# Nanobody mutants against a Rhodovulum DUF2004 domain-containing protein

Target sequence: METTAFGTIRLEDGQAMLPVGPGLLRPAGLDLLATVGDRAAMTAAAAFLDALPRHLETVRGHLLDGLDTEPARYAGLFPELACKSAVSADALWNSLALQSVWTDDTGTVTLDFAVDGAEQGPTLSAAFALDGTLKGLAVRP

Starting nanobody (the binder, numbered sequentially): QLQLVESGGGLVQAGGSMRLSCAASRNIDIPSMGWHRQAPGKQRELVAKIRQEYTYYADSVKGRFTISRDNTKNTVYLQMNSLKVEDTAVYYCAAVVRPDFPPYWGQGTQVTVSS

Nothing here has been assayed: all structures and effects on binding are model predictions.

## 1. p.Tyr56Leu

This CDR2 mutant is predicted to bind much more weakly than the starting design, which remains the current lead. Binder Tyr56 rests against target Leu33, whereas with leucine the binder cannot be placed reliably. Leucine is hydrophobic too, so the ring's reach or flat shape probably matters.

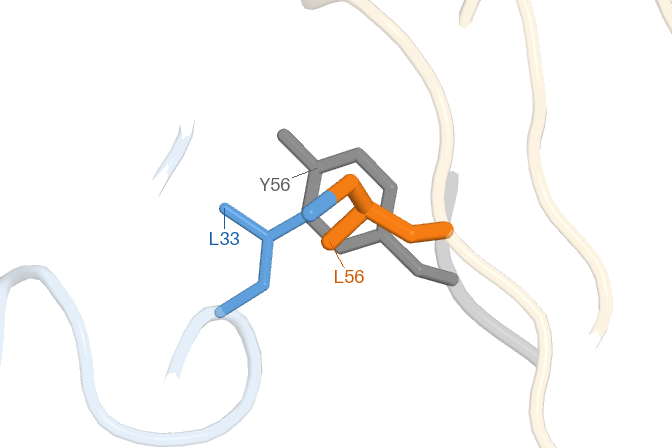
Binder p.Tyr56Leu beside target Leu33, with the old side chain gray, the new one orange and the target blue. Dashes in these pictures mark polar contacts in a single prediction; the discussion ignores those that don't recur across predictions.

## 2. p.Pro103His

Predicted binding is much stronger with this CDR3 mutation, and the mutant becomes the current lead. Neither proline nor histidine keeps a consistent target contact here, but the binder shifts position. Its Arg26 gains a salt bridge with target Glu119, its Asp29 forms a hydrogen bond with that residue, main chain to main chain, and its Leu46 meets target Asp13.

Meanwhile, binder Arg51 loses its salt bridge to target Asp112, and binder Pro99 eases away from target Gln99. The benefit appears indirect, perhaps because removing proline lets the loop settle differently.

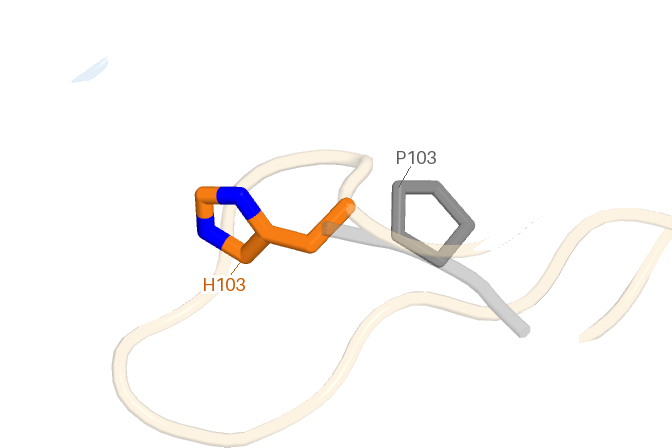
Binder p.Pro103His, with no target residue near enough to draw.

## 3. p.Arg51Val

Valine at this CDR2 position is predicted to destabilize the complex greatly. In the current lead, binder Arg51 forms a salt bridge with target Asp31, hydrogen-bonds to target Ser100 and lies against target Trp102. The mutant has no dependable binding pose, plausibly because a short, nonpolar side chain cannot supply those polar interactions.

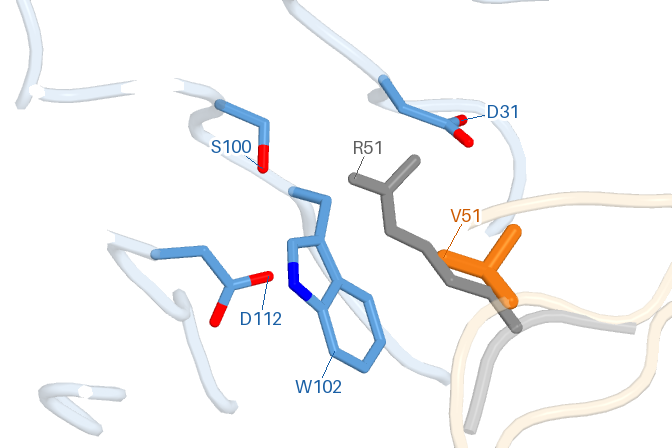
Binder p.Arg51Val laid onto the earlier design's pose, with target Asp31, Ser100, Trp102 and Asp112.

## 4. p.Asp100Ser

This CDR3 mutant is predicted to bind more weakly. Binder Asp100 touches and hydrogen-bonds to target Ser100, while the replacement makes no lasting contact. Serine can also form hydrogen bonds, but may be too short to do so here.

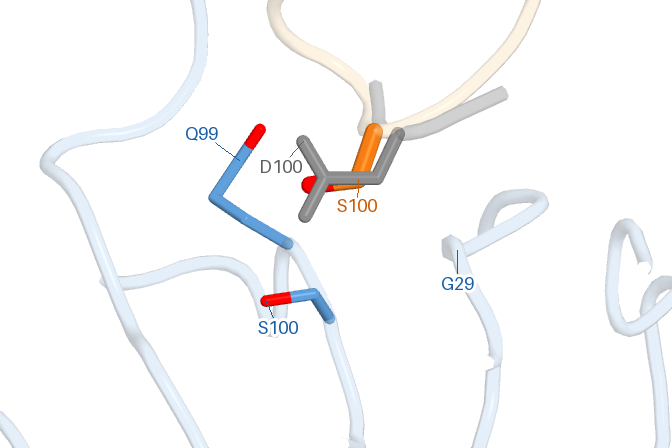
Binder p.Asp100Ser with target Gly29, Gln99 and Ser100.

## 5. p.Tyr54His

Predicted binding is weaker with histidine at this CDR2 position. Binder Tyr54 lies against target Ala34, Asp104 and Asp105. Of these, histidine keeps only Asp104, and it adds target Trp102. The smaller ring seems to cover this patch less well.

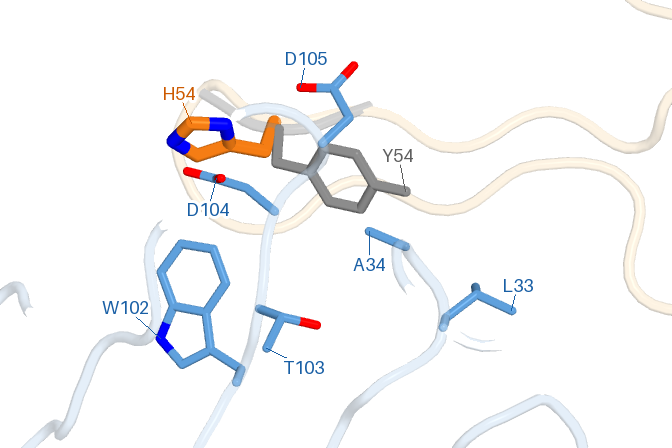
Binder p.Tyr54His with target residues including Ala34, Trp102, Asp104 and Asp105.

## 6. p.Ile28Asp

This CDR1 mutation is predicted to destabilize the complex severely. Binder Ile28 only grazes target Glu119 and Gln120, yet aspartate leaves the binder without a convincing placement. A negative charge near Glu119 may be repelled, or isoleucine may help shape its own loop.

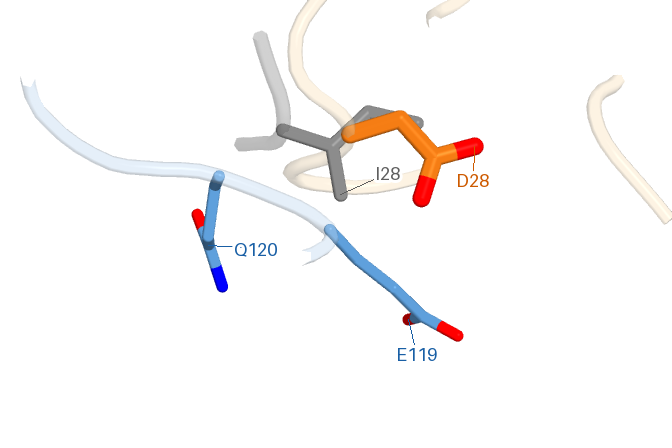
Binder p.Ile28Asp with target Glu119 and Gln120.

## 7. p.Gln52Glu

With glutamate at this CDR2 position, the nanobody is predicted to bind more weakly. Binder Gln52 contacts target Trp102 and Arg140, hydrogen-bonding to the latter. Glutamate stays against Trp102 and forms a salt bridge with Arg140, while binder Phe101 gains contact with target Gln15. The bridge may not repay the cost of stripping water from a charged group.

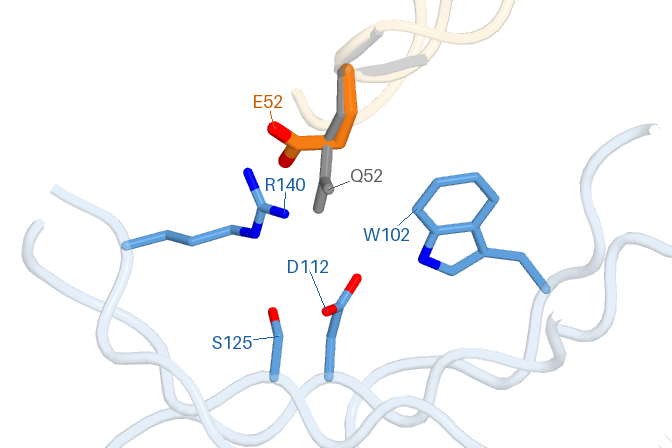
Binder p.Gln52Glu with target Trp102, Asp112, Ser125 and Arg140.

## 8. p.Ile28Ser

Predicted binding is weaker with serine here. Binder Ile28 brushes target Glu119 and Gln120, and serine brushes only Gln120. The penalty is smaller than with aspartate, suggesting that losing hydrophobic bulk has a cost and that negative charge adds to it.

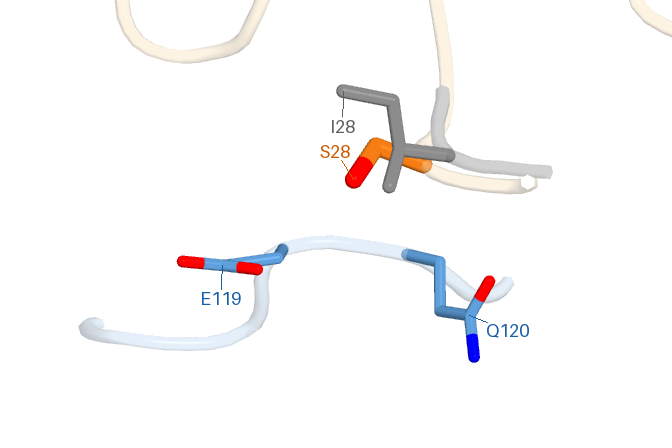
Binder p.Ile28Ser with target Glu119 and Gln120.

## 9. p.Arg51Trp

This mutant is predicted to bind far more weakly. Binder Arg51 engages target Asp31, Ser100 and Trp102, but no trustworthy pose emerges with tryptophan. A large, rigid ring apparently cannot stand in for a flexible chain with a positive tip.

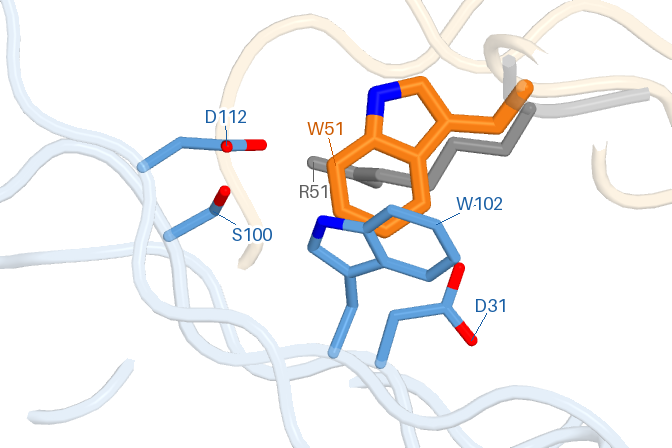
Binder p.Arg51Trp laid onto the earlier design's pose, with target Asp31, Ser100, Trp102 and Asp112.

## 10. p.Arg98Leu

Leucine at this CDR3 position is predicted to destabilize the complex. Like binder Arg98, it sits against target Gln99, and binder Phe101 gains contact with target Gln15. These contacts do not explain the decline, although losing a positive charge may matter against so acidic a target.

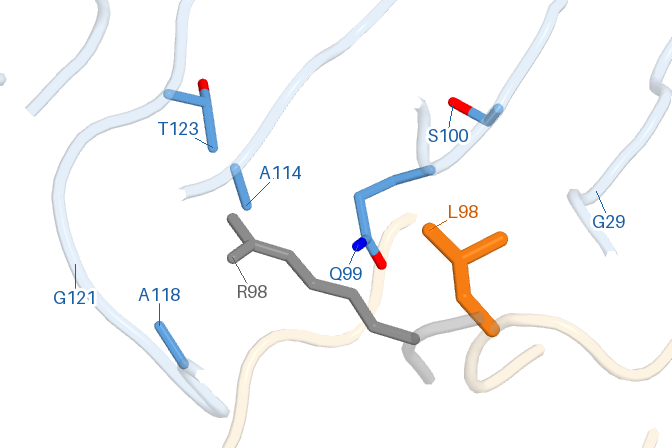
Binder p.Arg98Leu with target residues including Gln99, Ala114 and Ala118.

## 11. p.Arg98Gly

Predicted binding is also weaker with glycine. The contact between binder Arg98 and target Gln99 disappears. Elsewhere, binder Pro99 settles against target Pro27 and Ala28, while binder Phe101 leaves target Met17. Since leucine keeps the Gln99 contact and still falls short, arginine's charge or length is the likelier shared cause.

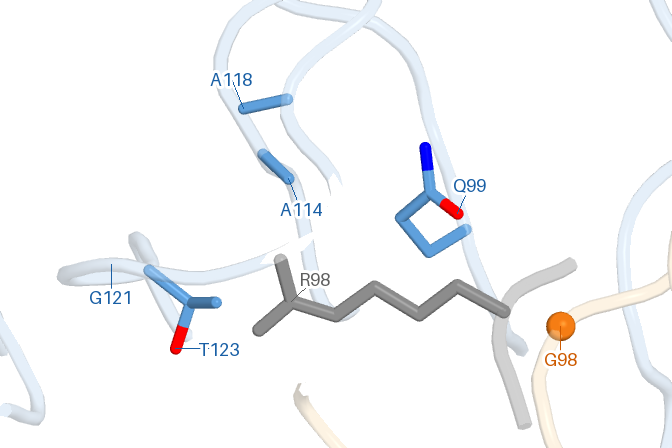
Binder p.Arg98Gly with target residues including Gln99, Ala114 and Ala118.

## 12. p.Arg51Ile

This mutation is predicted to destabilize the complex greatly. The binder's position becomes uncertain once its Arg51, the partner of target Asp31, Ser100 and Trp102, is replaced. Valine, tryptophan and isoleucine differ in size but fare alike, which points to a need for arginine's charge and hydrogen bonding.

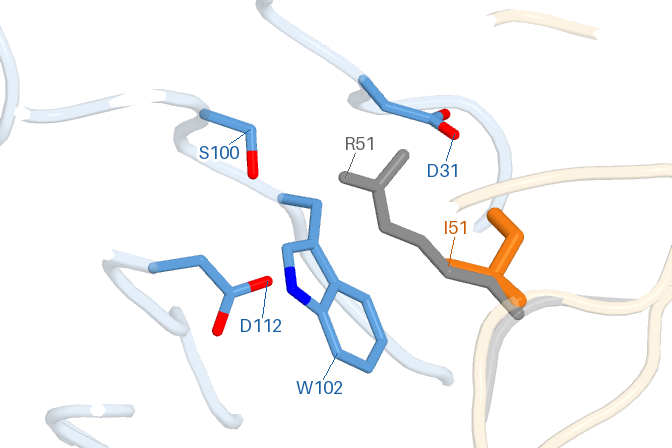
Binder p.Arg51Ile laid onto the earlier design's pose, with target Asp31, Ser100, Trp102 and Asp112.

## 13. p.Pro99Arg

This CDR3 mutant is predicted to bind more tightly and becomes the current lead, retaining p.Pro103His. Binder Pro99 only skims target Pro27 and Gln99. Arginine forms a salt bridge with target Asp116 and hydrogen-bonds to the backbone of target Pro27 and Leu98, while its own backbone bonds to that of target Gly29. It also lies against target Gln99 and Arg26.

Next door, binder Arg98 gains contact with target Ala118 and Glu119. Together, these gains appear to outweigh the new arginine's closeness to the positive charge of target Arg26.

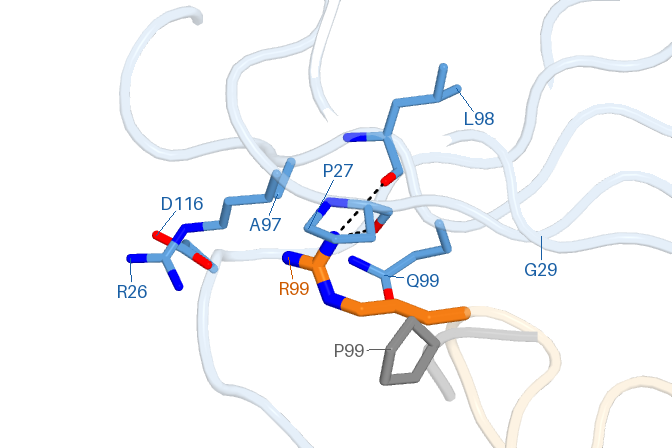
Binder p.Pro99Arg with target residues including Arg26, Pro27, Gly29, Leu98, Gln99 and Asp116.

## 14. p.Asp29Gln

Predicted binding is weaker with this CDR1 mutation. The main-chain hydrogen bond between binder residue 29 and target Glu119 persists, and binder Asn27 gains a backbone hydrogen bond to target Gln120. The contacts leave this result unexplained.

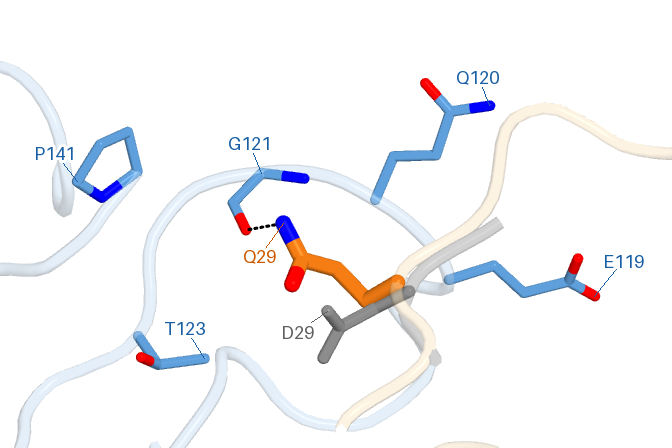
Binder p.Asp29Gln with target residues including Glu119, Gln120 and Gly121.

## 15. p.Tyr54Ser

This mutant is predicted to bind much more weakly. Where binder Tyr54 covers target Ala34, Asp104 and Asp105, serine makes only glancing contact with target Trp102 and Asp104. Histidine's smaller penalty, albeit in an earlier lead, suggests that a ring's broad surface matters here.

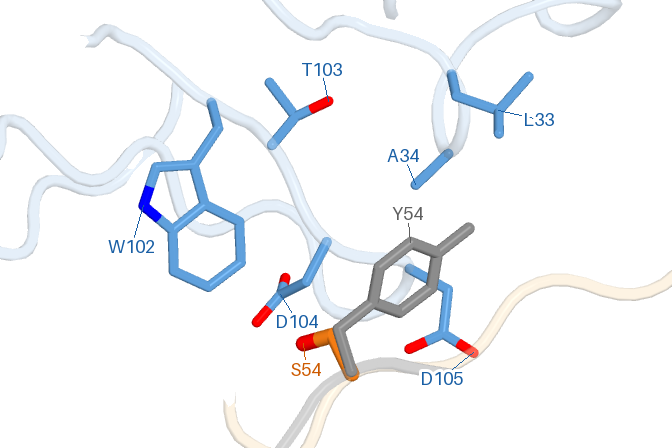
Binder p.Tyr54Ser with target residues including Ala34, Trp102, Asp104 and Asp105.

## 16. p.Gln52Glu

Repeated in the lead carrying p.Pro99Arg, this mutation is again predicted to destabilize the complex. Glutamate still touches target Trp102 and replaces the hydrogen bond to target Arg140 with a salt bridge. Binder Phe101 gains target Gln15 and Ala16, but binder Arg98 loses target Ala118. Target Gly29 also loses its backbone bond to binder Arg99 and its contact with binder Asp100. The repeat suggests that the added charge is itself unfavorable.

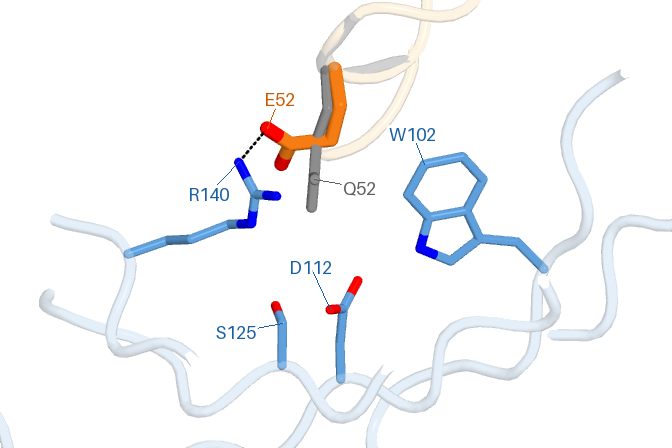
Binder p.Gln52Glu with target Trp102, Asp112, Ser125 and Arg140.

## 17. p.His103Arg

Predicted binding is stronger with arginine at this CDR3 position, and the mutation is kept. Binder His103 by now hydrogen-bonds to target Gln15, and arginine does the same. The only new feature, binder Asp100 approaching the similarly charged target Asp31, does not explain the gain. Longer-range attraction to target Glu12 and Asp13 is a possibility.

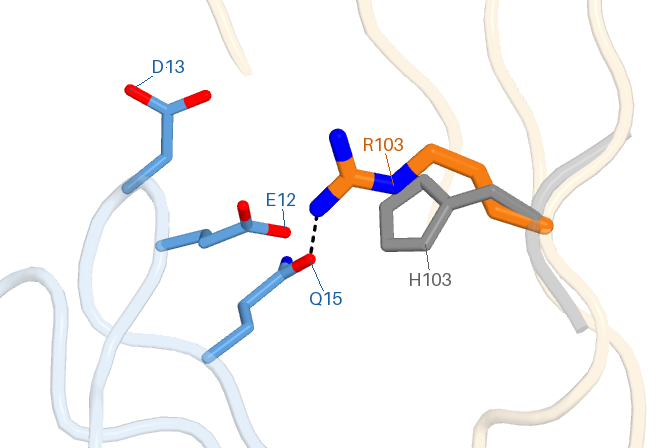
Binder p.His103Arg with target Glu12, Asp13 and Gln15.

## Final design

The best design overall carries p.Pro99Arg and p.Pro103Arg relative to the start. It is predicted to bind much more tightly than the starting nanobody, and its interface is modelled with confidence.

Final sequence: QLQLVESGGGLVQAGGSMRLSCAASRNIDIPSMGWHRQAPGKQRELVAKIRQEYTYYADSVKGRFTISRDNTKNTVYLQMNSLKVEDTAVYYCAAVVRRDFPRYWGQGTQVTVSS

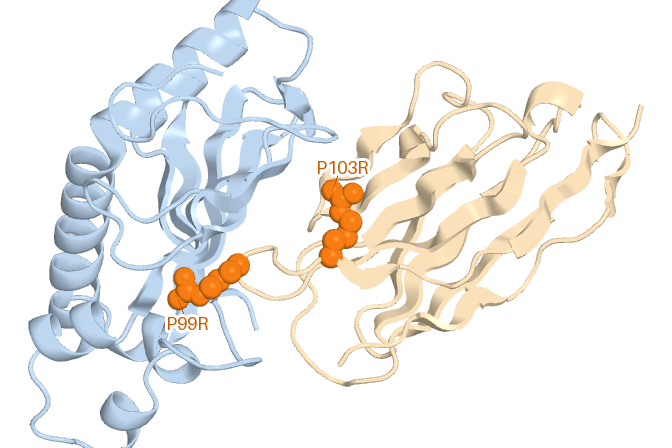
The whole final complex, with the target pale blue, the binder pale orange and side chains that differ from the start as orange spheres.

## What this target wants from a binder

In binder CDR2, the predictions favor Arg51, whose positive tip joins binder Lys49 in pairing with target Asp31. They also favor tyrosine rings at 54, against target Ala34, Asp104 and Asp105, and at 56, against target Leu33. At binder position 52, neutral glutamine is preferred beside target Trp102 and Arg140.

In binder CDR3, they favor arginine at 98, along target Gln99 and the loop around Glu119; at 99, reaching target Asp116 and nearby backbone; and at 103, beside target Gln15. Binder CDR1 meets target Glu119 through Arg26, Ile28 and the backbone of Asp29. Although the target is acidic, binder Asp29 and Asp100 each fare better than the neutral replacement tried.

The predictions argue most strongly against hydrophobic replacements for binder Arg51, serine at 54, leucine at 56 and aspartate at 28. They also disfavor proline at binder positions 99 and 103, and glutamate at 52 despite its salt bridge.